Side-chain replacements in a nanobody against a TatD family hydrolase

The target is a TatD family hydrolase from Bacteroidia: MKIIDTHSHIYSEEFDNDIEEVILRAKQAGVETILLPNIDVDSIGRLHNIAGKYTDYCIPMMGLHPTSVGEDWLSQLEIIKQQFSKRSYIAIGEIGLDLYWDKTYEKEQRQVFEEQLRWSIAYDLPVAIHSRDAILECVECIKNVGPEKLRGVFHSFGGSENELAEILGLENFLLGINGVVTFKNSTLSTVLKQVDLSKIIIETDSPYLAPVPYRGKRNESSYTIKVVEKLAEIFGLSLNEVGEITTENAIKLFGLKK

The starting nanobody (VHH), numbered sequentially along its chain, is: QLQLVESGGGLVQPGGSLRLSCEASGFTLSFMYTYWYRQAPGKQRELVAFINGFGRTYYADSVKGRFTISRDNAKNTVYLQMNSLRPEDTAIYYCVTVEHFISIDDAYWGKGTPVTVSS

Structure prediction before any mutation:
């Protein structure tokens, strides 16, 4: 079974001591490719180092994460934009809105998000969207920029049926599903029955959100099998069917080579 | 087994200091939000502070400048340093942890440690 982990931060310090073993376990588990979204200016170096070490296996995205939008947002955004003239990236990410607990920079987050959506159009790249307490607000920003010219994924989707319907109404957007789907108190399995598997791609969000039975521990791409198992249960499909369909979805969205 | 153990509470005079500890087993707190909540007798639980895996912190207005939250990753422990304590800080203090981006409603709660500030 072949899997793509479409959202992982394995360049973080949490992996400094055992990244080689993490990569070996991922390959042994059938993970063919790991996509690496950027966070901010400070993470660019780590991102490039891991992508360079594992060429064609760990593939970077470039973007400014909404939680890093602060007083210096303009200078950060300029530095991040400059990266696109220096090398290629598979996507613009991680971008979006985070309105959980702290809304101090909501106006600036929207400004930064819509600017990065315009980069998607200019560079013809998909977007990887972070939305925390902000799915409908992200949909609004996408509509402001032009949803017909955009494509991407709502990473770590955990929204309601109404929020799902709004995302699906954009037509060119997929749902990123990680270990949260395995959590006992999650209603996500019920919501996902409303959607065809052709709209789903698999991710980890490593080091975060480890699936059952690894909850509370460092996540890694080799644990994607637990997400596949849960999706197979939800959709009444074999593990191979889930792996093939979600992998093809990711290949199509990100323009990956088979 | 997943467990959160609070310690460091007690009786203290107004203006005094306490340091609360929350030691986790079965969790790696550097991948989690860790919160301190408190509940005074007859009151609803209220958020005091949190720290996430990136080290980002938040403080309720009532404690800003007096309380400091921190984490020691090697000990898998989160601390709440409470300075300039006031009688209204009297409460049971709970350590609460949940994965990033998961609702507090699905969080793991410790049993709490009592803090009494009185002369």
């Amino acid at each position: 079974m072949k899997i793509i982990d479409t959202h992982s931060h394995i360049y973080s310090e949490e992996f400094d001591n055992d990244i080689e073993e993490v990569i070996l376990r991922a390959k042994q588990a059938g993970v063919e490719t790991i996509l690496l979204p950027n966070i901010d200016v400070d993470s660019i170096g780590r991102l490039h180092n891991i992508a360079g070490k594992y060429t064609d296996y760990c593939i970077p995205m470039m973007g400014l994460h909404p939680t890093s939008v602060g007083e210096d947002w303009l200078s950060q955004l300029e530095i991040i934009k400059q990266q696109f003239s220096k090398r290629s990236y598979i996507a613009i990410g991680e971008i979006g809105l985070d309105l959980y607990w702290d809304k101090t920079y909501e106006k600036e987050q929207r400004q930064v998000f819509e600017e990065q959506l315009r980069w998607s159009i200019a560079y013809d790249l998909p977007v990887a969207i972070h939305s925390r307490d902000a799915i409908l607000e992200c949909v609004e920003c996408i509509k402001n920029v032009g949803p017909e010219k955009l494509r991407g994924v709502f990473h770590s989707f955990g929204g309601s049926e109404n929020e799902l319907a709004e995302i699906l109404g954009l037509e060119n957007f997929l749902l990123g599903i990680n270990g949260v789907v395995t959590f006992k108190n999650s209603t996500l399995s019920t919501v996902l029955k409303q959607v065809d598997l052709s709209k789903i791609i698999i991710e980890t969000d490593s080091p975060y959100l480890a699936p059952v039975p690894y909850r509370g521990k460092r996540n890694e791409s080799s644990y994607t099998i637990k997400v596949v198992e849960k999706l197979a249960e939800i959709f009444g499909l074999s593990l191979n069917e889930v792996g093939e369909i979600t992998t093809e979805n990711a290949i199509k969205l990100f323009g990956l080579k088979k | 087994q997943l467990q959160l153990v609070e310690s460091g509470g007690g009786l203290v005079q107004p203006g005094g200091s306490l340091r609360l500890s929350c030691e986790a087993s079965g969790f790696t707190l550097s991948f989690m939000y860790t919160y301190w909540y408190r509940q005074a007798p007859g009151k609803q639980r209220e958020l005091v502070a949190f720290i996430n895996g990136f080290g980002r912190t938040y403080y309720a207005d009532s404690v800003k400048g007096r309380f400091t939250i921190s984490r020691d990753n090697a000990k898998n422990t989160v601390y709440l340093q409470m300075n300039s304590l006031r009688p209204e800080d009297t409460a049971i203090y709970y350590c609460v942890t949940v994965e990033h981006f998961i609702s507090i409603d699905d969080a793991y709660w410790g049993k709490g440690t009592p803090v009494t500030v009185s002369s």

All structures and binding effects described here are computed predictions, and none comes from an experiment.

1. The first design makes two replacements in the starting nanobody, Y33R in CDR1 and Y108P in CDR3. The start serves as the reference, the best design so far, but it has no reliable modelled position on the target, so neither tyrosine has known contacts. Under these replacements, predicted binding is worse. The variant cannot be placed reliably either. Arginine adds charge and proline restricts the backbone, but their effects cannot be separated, and neither is kept.

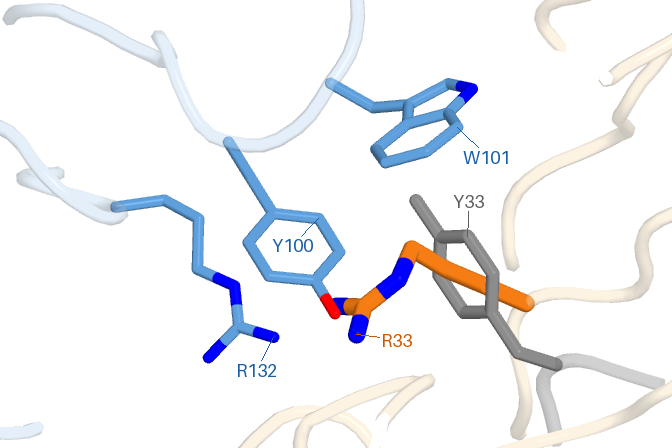
Binder replacement Y33R near target Y100, W101 and R132, with the old side chain in gray, the new one in orange and target residues in blue. Dashes in these pictures mark polar contacts in a single prediction; a bond that most other predictions lack is treated as absent in the text.

2. M32L exchanges a flexible CDR1 methionine, whose contacts are unknown, for a branched leucine. The prediction classes this variant as affinity-lowering. Its position on the target is still uncertain, so no contact explains the result. The start remains the reference.

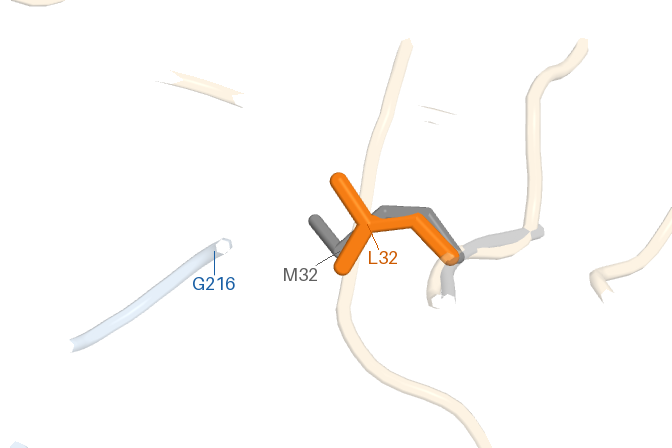
Binder replacement M32L, shown with target G216.

3. Y35W enlarges an aromatic side chain in CDR1, while R56G removes a charged one from CDR2. Neither original residue can be assigned a partner on the target. It would seem that the pair leaves predicted affinity lower. Without a dependable model of the complex, the loss cannot be traced to either replacement, and both are dropped.

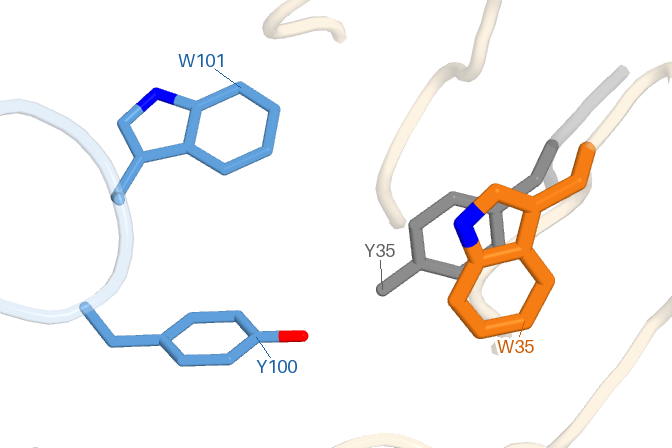
Binder replacement Y35W, shown with target Y100 and W101.

4. H100T puts a small polar threonine in place of a CDR3 histidine whose contacts are likewise undefined. Under H100T, computed binding is essentially unaffected. The complex remains uncertain, so this says little about what the position needs in a well-formed interface. The reference keeps its histidine.

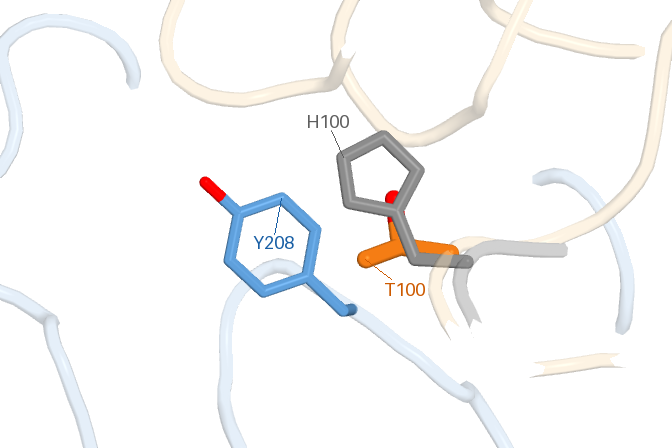
Binder replacement H100T, shown with target Y208.

5. R56S shortens the CDR2 arginine, which has no assignable contacts, and removes its charge. This variant is predicted to be roughly affinity-preserving. Again there is no trustworthy arrangement of the two proteins to interpret, and the reference is unchanged.

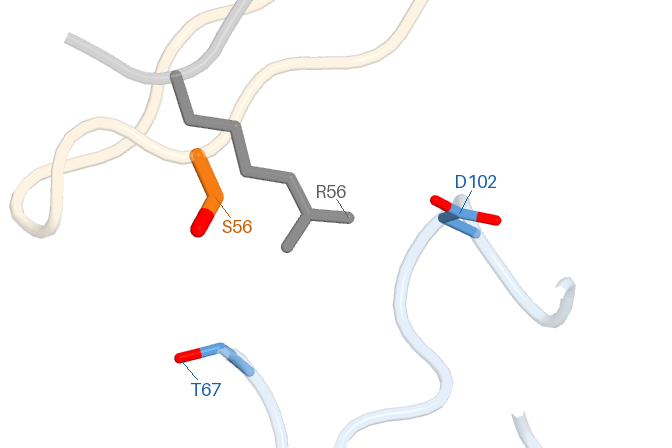
Binder replacement R56S, shown with target T67 and D102.

6. F31V trades a bulky CDR1 phenylalanine, also without defined contacts, for a compact valine. The replacement appears to leave predicted affinity much higher. The nanobody now takes a well-defined position, with its V31 packed against target E14, P207 and Y208. A likely reason is that these target loops leave room for a small hydrophobic group but not for a phenyl ring, which may have kept the whole binder from seating. This design becomes the reference.

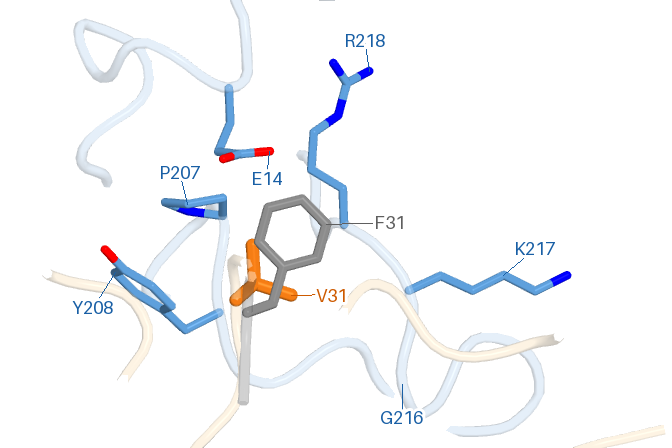
Binder replacement F31V, shown with target E14, P207, Y208, G216, K217 and R218.

7. This design combines F50V in CDR2 with D106Y in CDR3. In the reference, binder F50 rests on target W101, and binder D106 both touches and hydrogen-bonds to target N185. Under the two replacements, modelled binding is worse. The valine still meets W101 and the tyrosine still meets N185, but the hydrogen bond is gone. Binder F101 leaves target S156 and L209, although its backbone gains a hydrogen bond to target R132 and binder I102 picks up L209. The lost bond, the smaller side chain at position 50 or the altered CDR3 packing could each contribute. Neither replacement is kept.

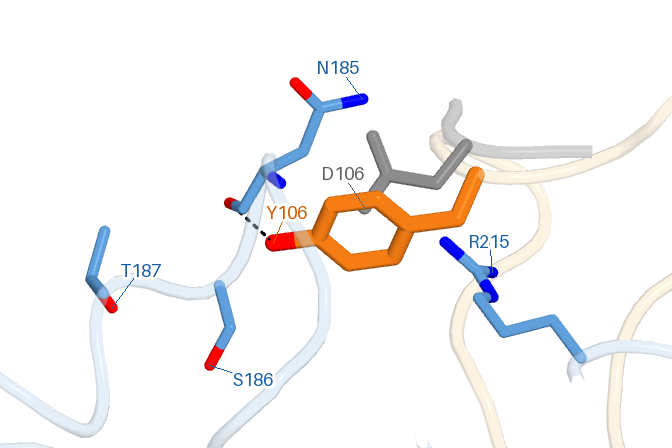
Binder replacement D106Y, shown with target N185, S186, T187 and R215.

8. S30I replaces a CDR1 serine that hydrogen-bonds to target E14. The variant is computed to be strongly affinity-lowering. Isoleucine lies against E14 but has no hydroxyl to offer it. Other contacts disappear too: binder Y33 and Y35 lose their packing and hydrogen bond, respectively, with target Y100, and binder E99 leaves target L209. A larger, nonpolar group beside the glutamate probably both sacrifices a polar interaction and displaces CDR1. Serine stays.

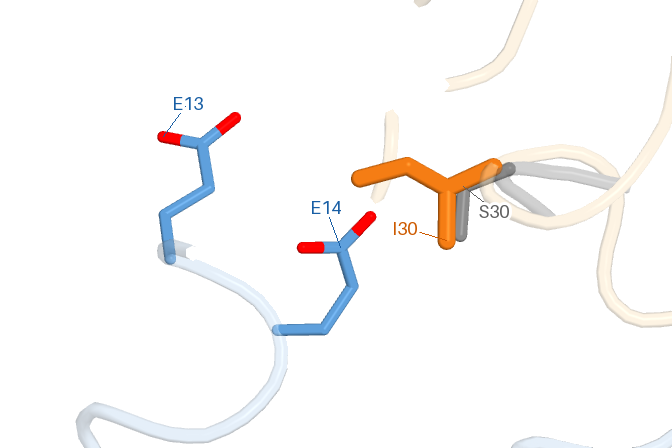
Binder replacement S30I, shown with target E13 and E14.

9. G26E and M32L are made together in CDR1. Binder G26 only grazes target G216 and K217, while binder M32 packs against G216. It would seem that the pair leaves predicted affinity higher. The contacts hardly change, with E26 still at the fringe and L32 still on G216, so they do not explain the gain. The glutamate may benefit from the positive charge of target K217, but neither replacement can be credited alone. M32L by itself was unfavorable in design 2, before F31V, so it may either depend on its surroundings or be carried by G26E. Both join F31V in the new reference.

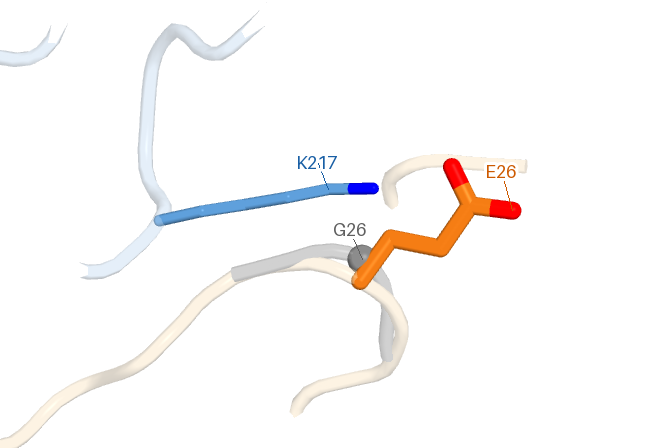
Binder replacement G26E, shown with target K217.

10. F54L alters a CDR2 phenylalanine that packs against target I39 and Y208. Under F54L, predicted binding is better. The leucine only brushes target I39, T67 and Y208, while binder F50 gains packing against target Y100. The smaller side chain may let CDR2 settle more favorably, giving up local contact for a better fit nearby. F54L is carried forward into the reference.

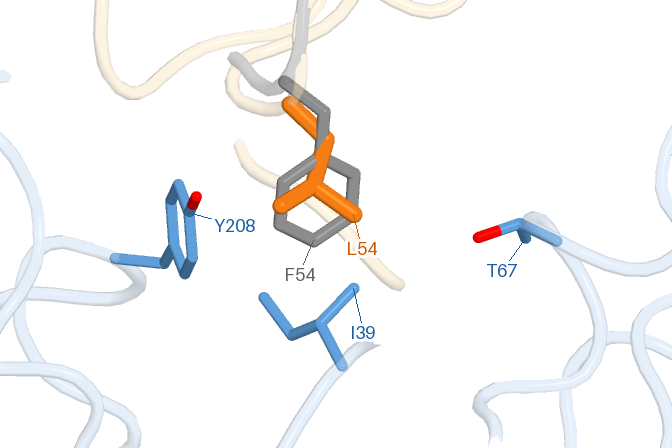
Binder replacement F54L, shown with target I39, T67 and Y208.

11. E99Y replaces a CDR3 glutamate that forms a salt bridge with target R215 and lies against target F183 and L209. The prediction marks this variant as sharply affinity-lowering, and the nanobody can no longer be placed with confidence. Tyrosine is neutral and much bulkier, so it plausibly removes a charge pair that orients CDR3 while crowding the space around it. The reference retains E99.

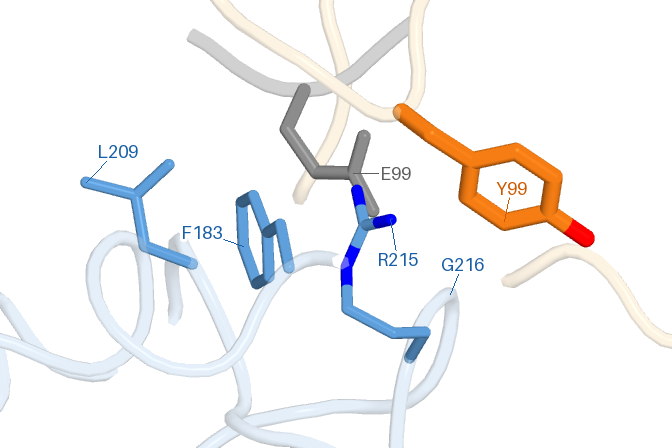
Binder replacement E99Y, shown with target F183, L209, R215 and G216.

12. L54I swaps the CDR2 leucine, in light contact with target I39, T67 and Y208, for its isomer. This appears to leave computed affinity much lower. Isoleucine still skims T67 and Y208 but no longer reaches I39. Binder F50 loses target Y100 and binder Y58 loses target D102, and a new hydrogen bond from binder E99 to the backbone of target G216 does not compensate. Size cannot be the cause, since the isomers match. Phenylalanine and leucine both branch farther from the backbone than isoleucine does, which suggests that branching at the beta carbon disturbs CDR2. Leucine stays.

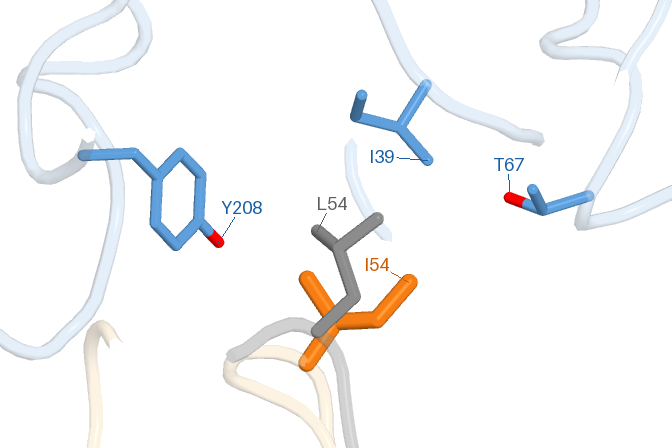
Binder replacement L54I, shown with target I39, T67 and Y208.

13. Y35R replaces the CDR1 tyrosine that hydrogen-bonds to target Y100. Under Y35R, modelled binding is far worse. Arginine makes only marginal contact with Y100, binder Y33 and F50 both lose their packing on that residue, and binder framework residue L47 loses target W101. The hydrogen bond from binder E99 to the target G216 backbone appears again without rescuing the design. Y35 probably helps organize an aromatic cluster that a flexible, charged side chain cannot support. The reference is unchanged.

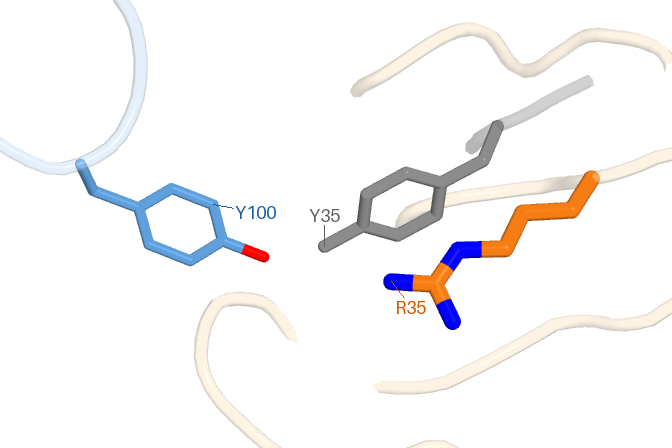
Binder replacement Y35R, shown with target Y100.

14. L32N in CDR1 and I102Q in CDR3 each turn a hydrophobic side chain into an amide. Binder L32 sits against target G216, and binder I102 against target V180 and F183. The variant is predicted to be strongly affinity-lowering. N32 hydrogen-bonds to the G216 backbone, while Q102 keeps F183 but loses V180. Binder F27 and Y35 gain packing on target G216 and W101, respectively, but binder V31 leaves target Y208, Y33 leaves target Y100, and Y35 loses its hydrogen bond. Burying amides carries a desolvation cost that the new bond may not repay, although each replacement's share is unknown. Both are discarded.

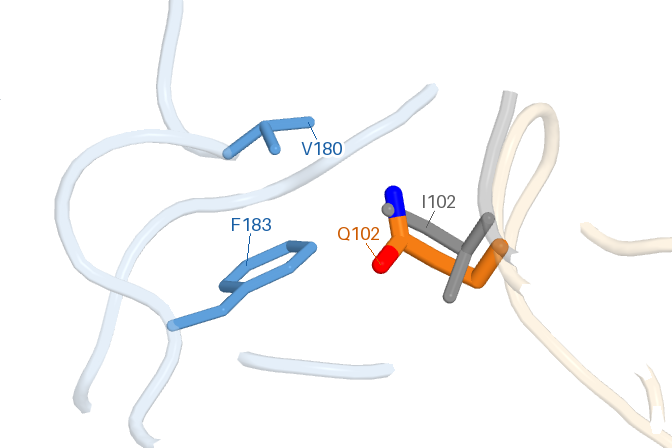
Binder replacement I102Q, shown with target V180 and F183.

15. Y33W enlarges a CDR1 aromatic residue that packs against target Y100. It would seem that Y33W leaves expected affinity lower. Tryptophan keeps that contact, but binder F50 loses Y100 and binder F101 loses target L209. The larger ring may hold its own place at the expense of other side chains. Tyrosine is retained.

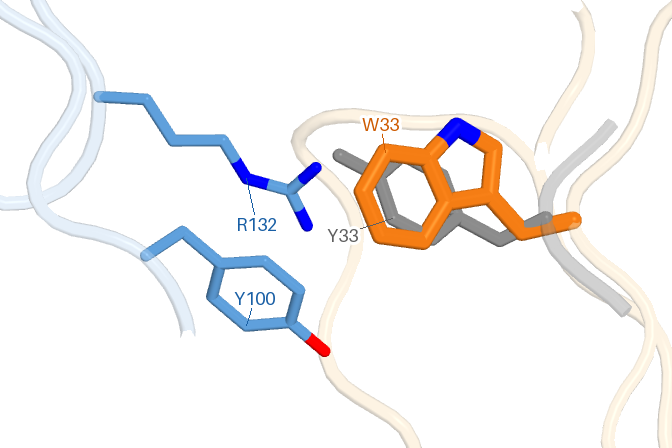
Binder replacement Y33W, shown with target Y100 and R132.

16. D106F replaces the CDR3 aspartate that packs against and hydrogen-bonds to target N185. Under D106F, predicted binding is worse. Phenylalanine still touches N185, but its side chain cannot form the hydrogen bond. This single replacement suggests that the polar interaction is worth more than added bulk, in line with design 7, where tyrosine also lost the bond. The reference keeps D106.

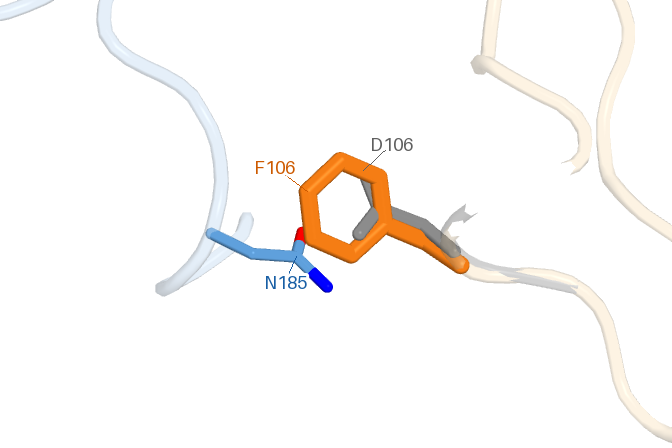
Binder replacement D106F, shown with target N185.

The best design overall is design 10, which carries G26E, F31V, M32L and F54L. It is predicted to bind far better than the start, and its interface is modelled with confidence.

Its sequence is: QLQLVESGGGLVQPGGSLRLSCEASEFTLSVLYTYWYRQAPGKQRELVAFINGLGRTYYADSVKGRFTISRDNAKNTVYLQMNSLRPEDTAIYYCVTVEHFISIDDAYWGKGTPVTVSS

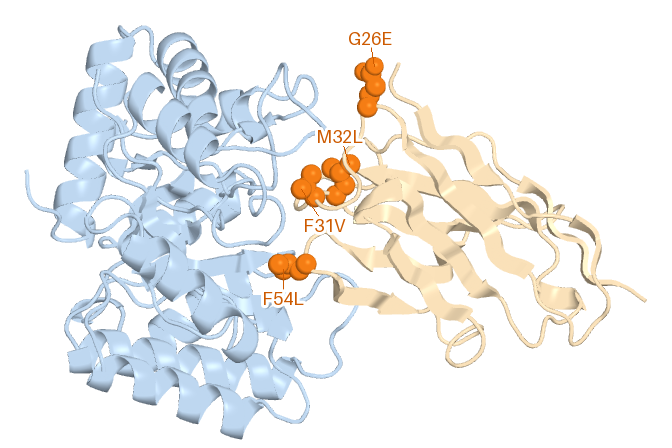
The whole final complex, with the target in pale blue, the binder in pale orange and the side chains that differ from the start as orange spheres.

Against this target, the predictions favor a binder that surrounds target Y100 and W101 with aromatic and hydrophobic side chains. Binder Y33, Y35, L47, F50 and Y58 do this work, with Y35 supplying a hydrogen bond. Tyrosine is preferred to tryptophan at position 33 and strongly preferred to arginine at position 35.

In CDR3, they favor nonpolar packing combined with specific polar partners. Binder H100 lies on target Y208, F101 on target H130, R132, S156 and L209, and I102 on target V180 and F183. Binder position 99 appears to need an acidic side chain for target R215, and position 106 a hydrogen-bonding one for target N185. In CDR2, binder R56 forms a salt bridge with target D40 and hydrogen bonds with target S68 and the T67 backbone, but its importance is unsettled because it is varied only in designs without a reliable complex.

At binder positions 31 and 54, the predictions favor modest size and suitable shape: valine over phenylalanine at 31, and leucine over both phenylalanine and isoleucine at 54. They also favor a small polar serine at position 30, beside target E14, and support E26 and L32 only as a pair. They weigh against adding bulk where a smaller residue fits, trading a hydrogen bond or salt bridge for a large hydrophobic group, making positions 32 and 102 polar together, and loosening the binder's hold on target Y100.